Our target is an ACT domain-containing protein from Rhodospirillales.

Here is its sequence: MQTQDRGHAPHSSTLSPRPSGSPRRKRKALPTQCFSVQALADPGTLPRVIGVFAKRGLVPSRLHAHRAPADRKDLVVDIHLADTDTEQARLIAQELRRQFCVEAVLVAEQQDVPHDR

And here is the minibinder we start from: GISFNSVKRILEEINKIVEKRFGGKRLKRSVILFPLKGGKLEIYMSDLYYKYKKRIRKELTEKEKEIQRKIIELVKNVLEKKYGKENVKVILAQ

Modelled complex:
């Protein structure tokens, strides 16, 4: 039992068997994923971007949209989605990318906000 | 660690590099995932290009696909120099 390891890291993860029911796993909060969506500043852009989350039954924990400063022709939508692992975030990002109004999607797992620290 | 503002800055820097090298082109339909815990940067690119700013949808010609590929290579090289070749993965997706 690697009690001192991230609280439960099998080799860094869960590579070896260990007692189930670790308190950390019962209380574990999944990370927050941060999306930065760069898109065209069109009235339909924001609804389409938000719709990706709505169709999946997801409610962002934070949403902020602003016009890009360069020439004000781009819309940047910044989205936080709590309790979302990297695999789910990847699927969401691919759907965002497929929206015809979207030029780029940057996704990063938020790591500076410890959920137990 | 990666903060929300750091994510925005990295996207802006990538766009500036691409715009400078390719005459105002931008990353097109890409996803960049940063490895926050043992993962790799994943770059997903599409061969579709929409000239949506003029409200005209257009599929890419072969020459436009070649430009998109060059943009992907430039971004890959920049990210590899910043984060290490072992930490960058490019995936072409439709």

Every structure and outcome that follows is a computed prediction, with nothing measured in a lab.

We begin with two swaps in the binder's first strand, V31F and F34L. V31 rests against the target's A93, Q94 and R97, while F34 covers L106 and A108 and shares a backbone hydrogen bond with V107. Upon these swaps, the complex is predicted to form more readily, and this becomes our working design. The binder shifts: F31 meets the target's A104 and pairs with the backbone of V105, and L34 moves to R90. Some earlier backbone bonds are lost, so the gain may come from the new seating as a whole.

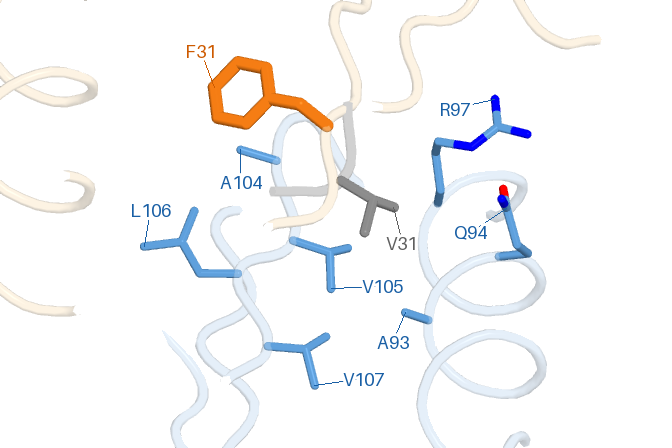
V31F near target A93, R97, A104 and V105, with the old side chain gray, the new one orange and target residues blue. Each close-up shows one of several predicted models, with close polar atoms joined by dashes; some don't hold up in repeat predictions, and the text doesn't count them.

Round two brings K28R, R29N, S30I and R57L. K28 and S30 hydrogen-bond to the backbone of target R97, R29 grazes E103, and R57 has no lasting contact. Predicted affinity is higher, so we keep all four. The binder shifts again, and its N29 and I30 pair backbone to backbone with target E103, I30 also bonding to V105 and leaning on A104. R28 only brushes the target, and L57 stays clear. Isoleucine favors strands, which may help this pairing, though we cannot separate the swaps.

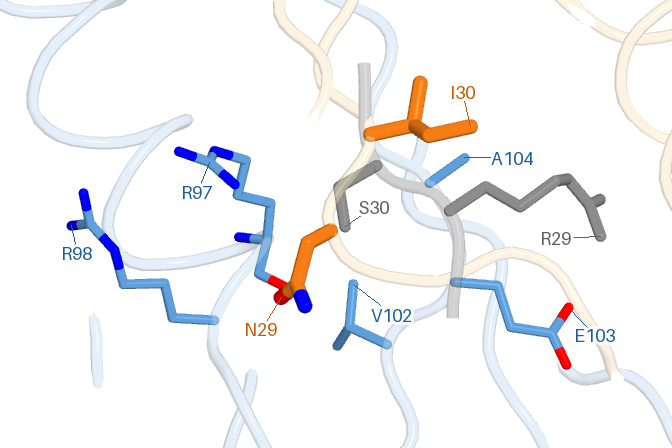
S30I and R29N beside target R97, E103 and A104.

Next come K8N and R28H. K8, in the binder's first helix, touches target S36 and forms a salt bridge with D78, while R28 skims V102 and E103. The expected effect on affinity is strongly detrimental, and the working design stands. The variant has no reliable placement, but asparagine cannot form that salt bridge, which is one plausible cause.

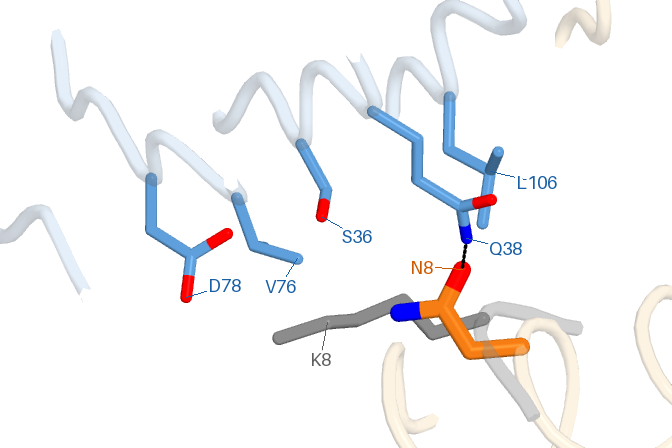
K8N with target S36, Q38 and D78.

Round four is a single swap, N15D, at a helix residue that hydrogen-bonds to target E103. Its predicted effect on binding is highly unfavorable, so we drop it. There is no dependable structure to inspect. Aspartate probably hurts by replacing a hydrogen-bond donor with a negative charge beside a glutamate.

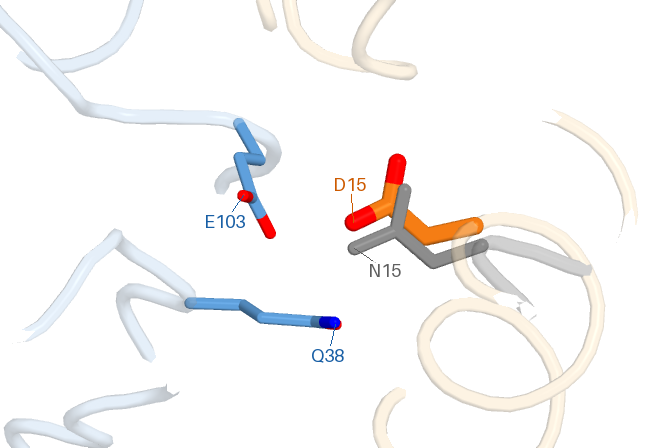
N15D, laid onto the earlier pose, near target Q38 and E103.

Now take F4I with Q94W. The binder's F4 spreads over target C34, S36 and L106 through A108, and its terminal Q94 makes a backbone hydrogen bond to target R97. Following these swaps, the modelled complex shows impaired binding, and neither is kept. In a shifted pose, I4 reaches only A108 and W94 hardly meets R97. Isoleucine may be too small for the patch the ring covered, though the lost bond could also matter.

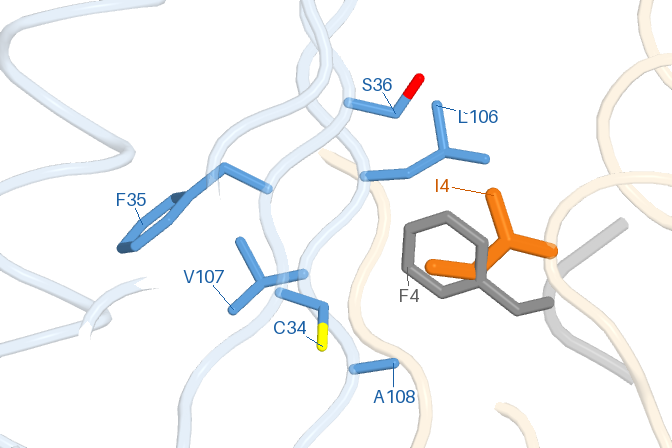
F4I against target C34, S36, L106 and A108.

Round six pairs F4Y, on that same patch, with E12D, where the glutamate just reaches target Q38. When these are applied, contact with the target is expected to weaken, so we leave them behind. Y4 keeps most of the packing and adds hydrogen bonds to the backbone of target F35 and S36, but binder N15 loses its bond to E103. Perhaps the new bonds do not repay the cost of burying a hydroxyl.

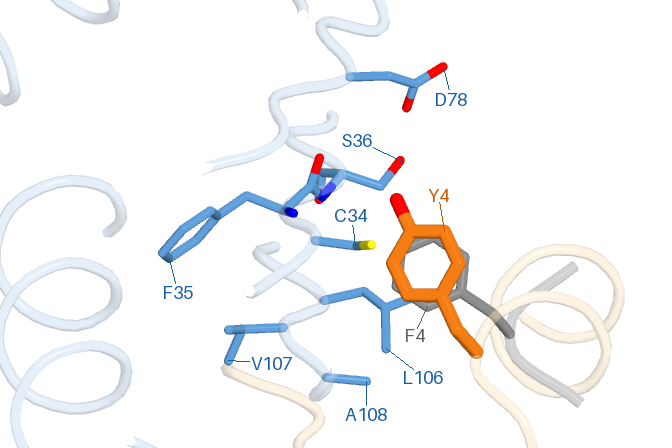
F4Y with target C34, F35, S36 and L106.

We turn to V7A, R26K, L34I and R55A. V7 touches target L106, and R26 lies on L40 while forming salt bridges with D74 and E103. L34 pairs with target V107 and touches A108, and R55 sits near the target's similarly charged R48. With these swaps, the complex is predicted to form far less readily, and we discard them. No convincing pose emerges. Trimming the valine or losing arginine's broad charged tip could each contribute.

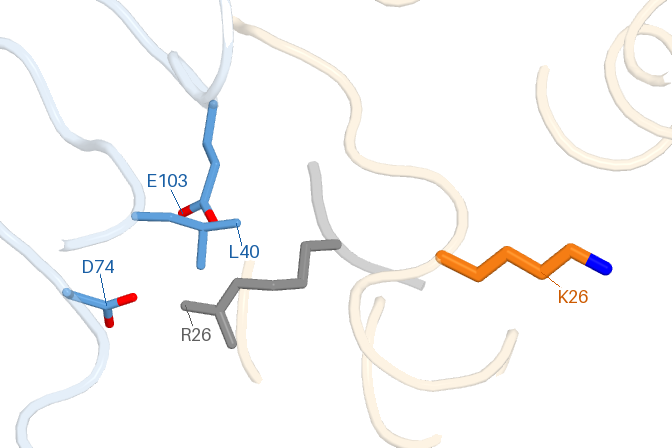
R26K, overlaid on the earlier pose, with target L40, D74 and E103.

Round eight replaces four leucines: L11N, L27K, L36H and L48A. L11 lightly contacts target Q38 and A104, L27 brushes E103, L36 rests on E109 and Q111, and L48 has no regular partner on the target. Computed affinity is much lower than for the working design, which we retain. The binder cannot be placed with confidence. Removing so much hydrophobic material might undermine its own fold as well as the interface.

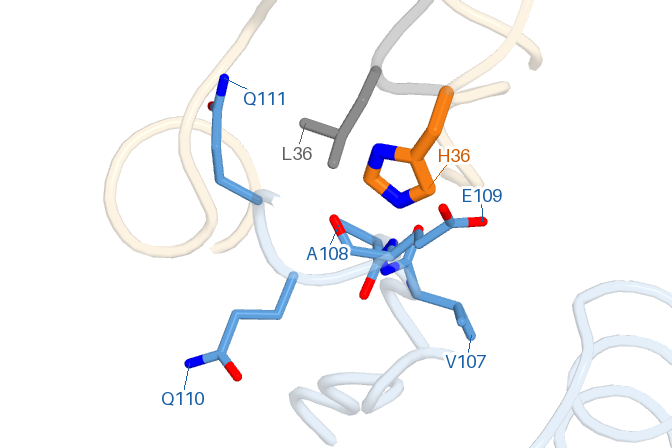
L36H, set onto the earlier pose, near target A108, E109 and Q111.

Then we have N29W and L33Y. The backbone of N29 bonds to target R97 and E103, and L33 nestles against T86 and V107. The modelled effect on affinity is severely detrimental, so both are set aside. We have no trustworthy pose, but bulky rings could crowd the pairing between binder and target strands.

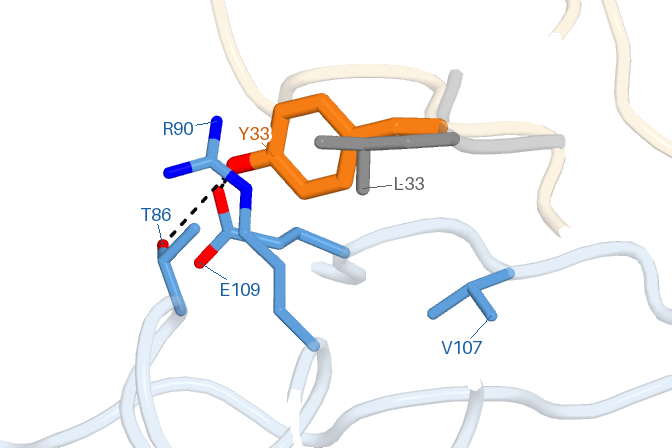
L33Y among target T86, R90 and V107.

Round ten is Y50K, in the binder's third strand, where the tyrosine makes no consistent contact with the target. The prediction for binding is unfavorable, and tyrosine stays. K50 now touches target F100, while binder L33 loses T86. These contacts do not clearly explain the decline.

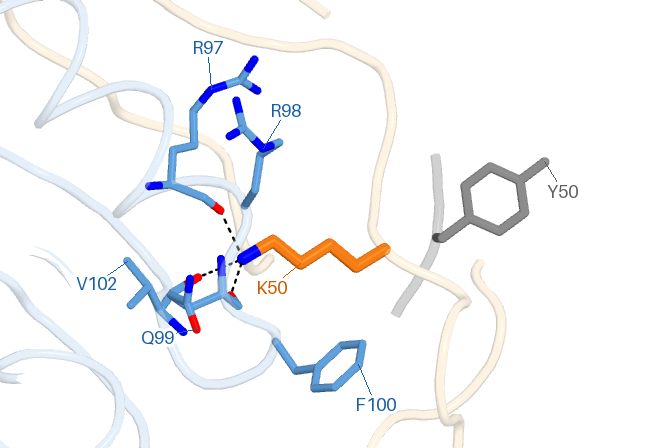
Y50K near target R97 and F100, with the old binder laid onto the new pose.

Consider R26A, I30V, I32M and E42L together. R26 forms salt bridges with target D74 and E103, as E42 does with R90. I30 and I32 pair with the target strand from E103 to V107, their side chains on A104 and L106. After these swaps, the complex shows greatly impaired binding in the prediction, and none goes forward. Its arrangement is uncertain. Removing the charged partners is a reasonable suspect, although the strand changes too.

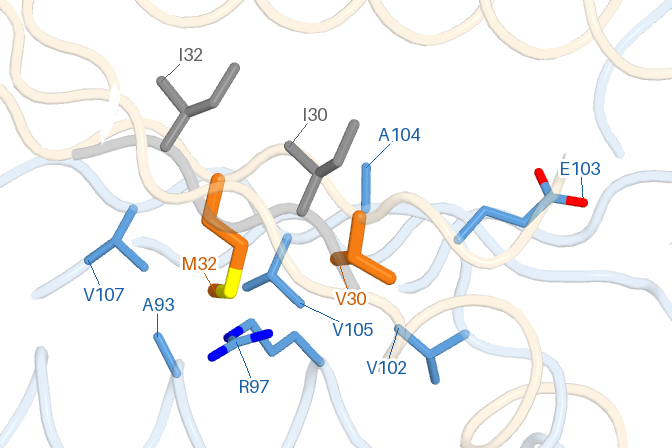
I32M and I30V, placed on the earlier pose, along target E103, A104, V105 and V107.

Round twelve combines L11V and E19D. L11 is in slight contact with target Q38 and A104, and E19 lies near the negative D71. With these applied, the hold on the target is predicted to weaken, so the working design is unchanged. V11 settles on target L106, D19 has no steady partner, and binder N15 trades E103 for Q38. Shorter side chains may seat the helix less well.

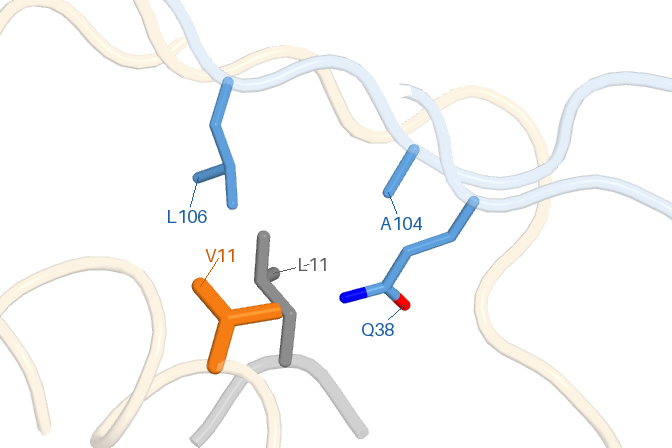
L11V beside target Q38, A104 and L106.

Next are N15R and A93E. N15 bonds to target E103, and the binder's A93 only grazes target R97. Upon these swaps, the complex is predicted to form far more readily, and both enter the working design. R15 makes salt bridges with target D74 and E103 and hydrogen-bonds to Q38 and the backbone of A39. E93 forms a salt bridge with target R97. Matching charges probably explains the gain, and it fits the N15D result, but either swap could carry the larger share.

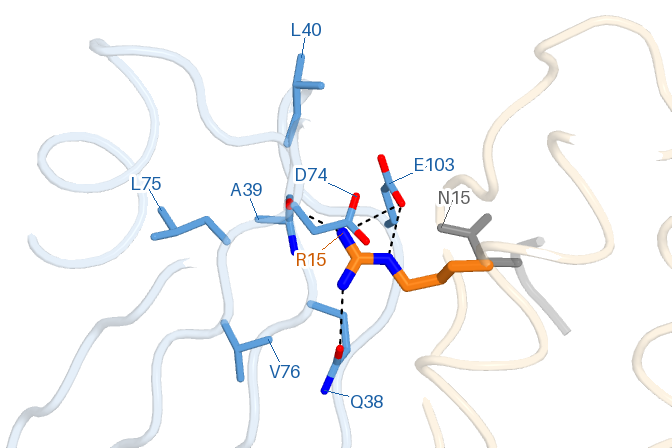
N15R with target Q38, A39, D74 and E103.

Round fourteen is G23P, at a binder loop position with no persistent target contact. Predicted affinity is higher, and we carry the proline forward. It has no steady contact either. Binder R26 gains a hydrogen bond to the backbone of target F100 and moves away from the positive R72, while R15 loses its bond to A39. Proline may stiffen the loop in a useful shape.

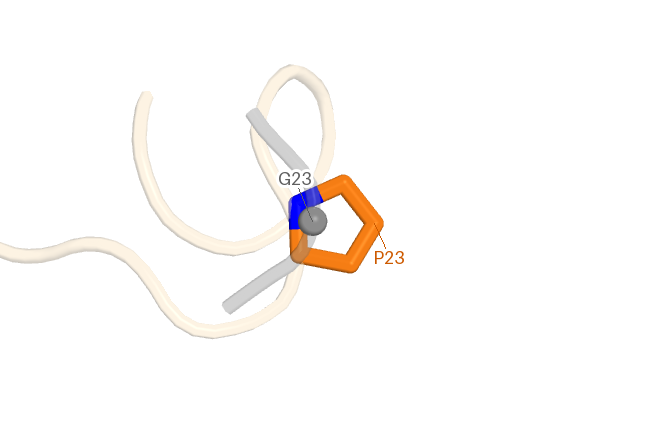
G23P, with no target residue close enough to be drawn.

Now I32M appears alone. I32 pairs with the backbone of target V105 and V107 and lies against L106. Essentially no effect on affinity is expected, and we stay with isoleucine. Methionine makes the same contacts, which suggests that it was not, by itself, the trouble in round eleven.

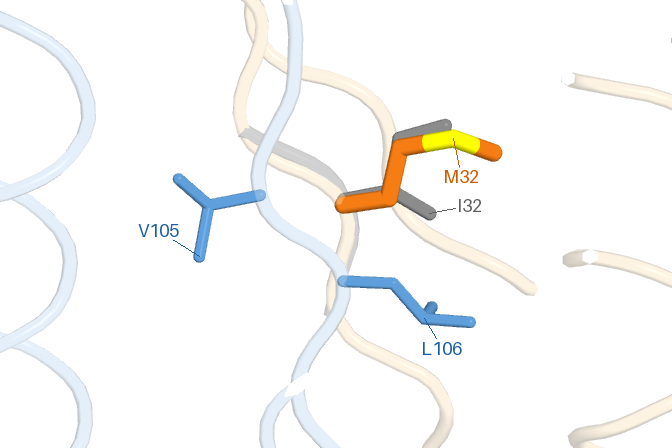
I32M next to target V105 and L106.

Round sixteen brings R15Y, L27N, F31E and I32F. R15 engages target Q38 and D74, L27 touches E103, F31 sits among R90, A93, R97 and V107, and I32 covers L106. The computed effect on binding is very unfavorable, and we keep none of them. No pose is reliable. Losing the salt bridge at 15 and putting a charge in place of the packed ring at 31 are both plausible causes.

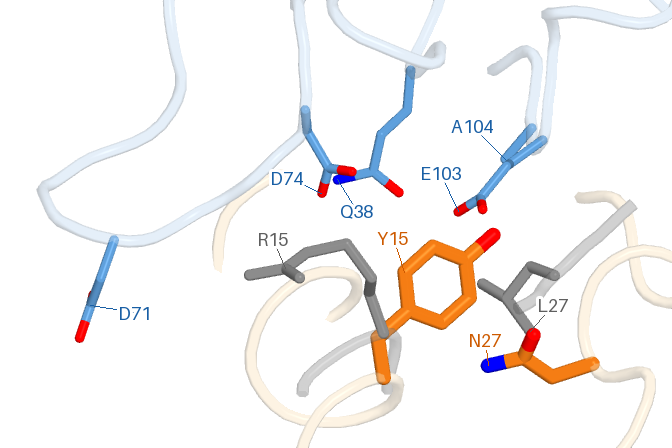
R15Y and L27N near target Q38, D74 and E103.

Four helix swaps follow: F4P, L11P, R15Q and E19A. F4 covers target C34, S36, L106 and A108, L11 touches A104, R15 pairs with D74, and E19 is near D71. With these changes, the modelled complex shows badly impaired binding, so the working design holds. The binder moves, and of these four positions only P11 keeps a steady contact, with target A104. Prolines probably disturb the helix, on top of the lost ring and charge.

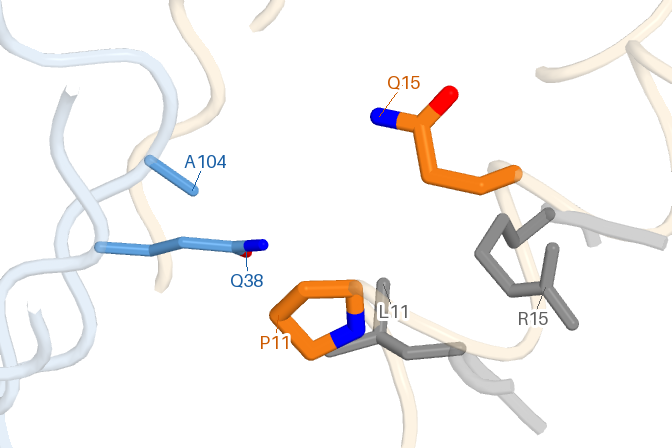
R15Q and L11P by target Q38 and A104, with the old binder overlaid on the new pose.

Round nineteen is F4Q alone, replacing the ring over target C34, S36, L106 and A108. When it is applied, contact with the target is expected to weaken sharply, and we keep phenylalanine. In a shifted pose, Q4 touches target C34 and Q110 and hydrogen-bonds to H80, but leaves L106 and A108. This largely nonpolar patch seems to prefer a broad hydrophobic side chain.

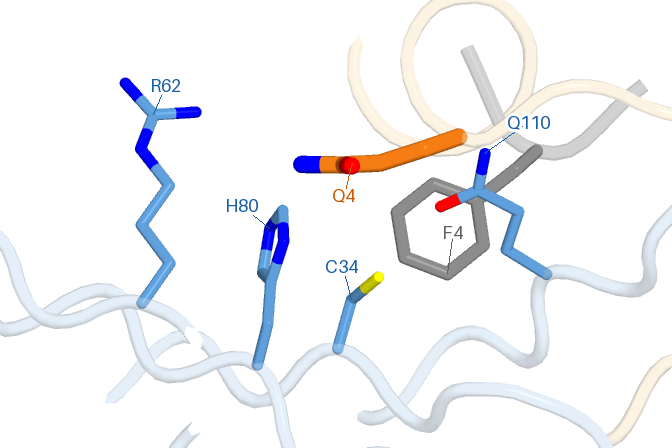
F4Q near target C34, H80 and Q110, with the old binder set onto the new pose.

Then comes I30F, where isoleucine pairs with the backbone of target E103 and V105 and rests on A104. Upon this swap, the complex is predicted to form far less readily, so isoleucine remains. F30 preserves those contacts, which leaves the size of the drop partly unexplained. Nearby, binder L11 loses target A104, and R26 and N29 lose hydrogen bonds to F100 and R97, so the ring may be displacing its neighbors.

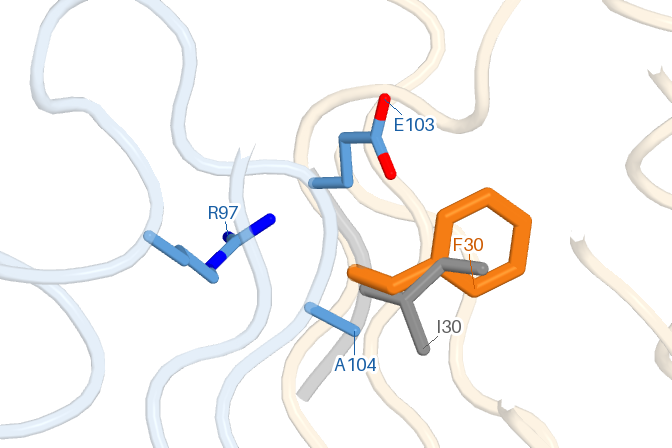
I30F with target R97, E103 and A104.

The best design overall is the one from round fourteen, predicted to bind far better than the start. It carries N15R, G23P, K28R, R29N, S30I, V31F, F34L, R57L and A93E.

Here is its sequence: GISFNSVKRILEEIRKIVEKRFPGKRLRNIFILLPLKGGKLEIYMSDLYYKYKKRILKELTEKEKEIQRKIIELVKNVLEKKYGKENVKVILEQ

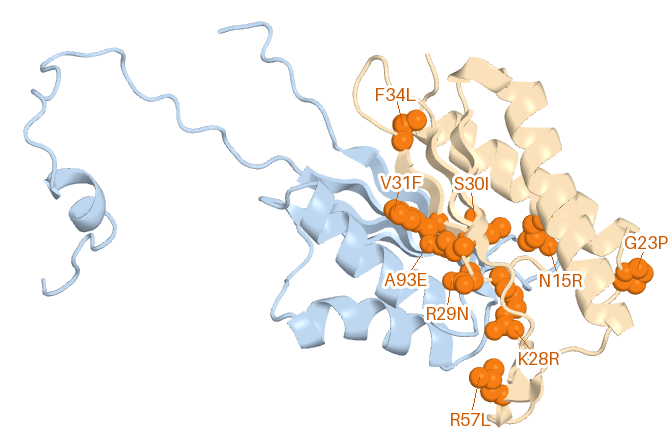
The whole final complex, with the target pale blue, the binder pale orange and side chains that differ from the start as orange spheres.

So what does this target want? The predictions favor a binder strand that pairs with the target backbone at E103, V105 and V107, through hydrophobic residues at binder positions 30, 32 and 34. Isoleucine suits 30, and either isoleucine or methionine suits 32. Between these, binder F31 and L33 lie against the target's helix. On the binder's own helix, the predictions favor phenylalanine at 4, with V7 and L11 covering target L106 and A104.

Around that core, they favor complementary charges: binder K8 for target D78, R15 for D74, R26 near E103, and E42 and E93 for the target's R90 and R97. Proline at binder position 23 appears to help indirectly.

The clearest things to avoid in the binder are an acid at 15, glutamine at 4, phenylalanine at 30 and, less severely, lysine at 50. The combined swaps also caution against removing salt bridges, stripping out leucines or putting prolines in the helix. And an added hydrogen bond does not guarantee better predicted binding, especially when packing is lost to make it.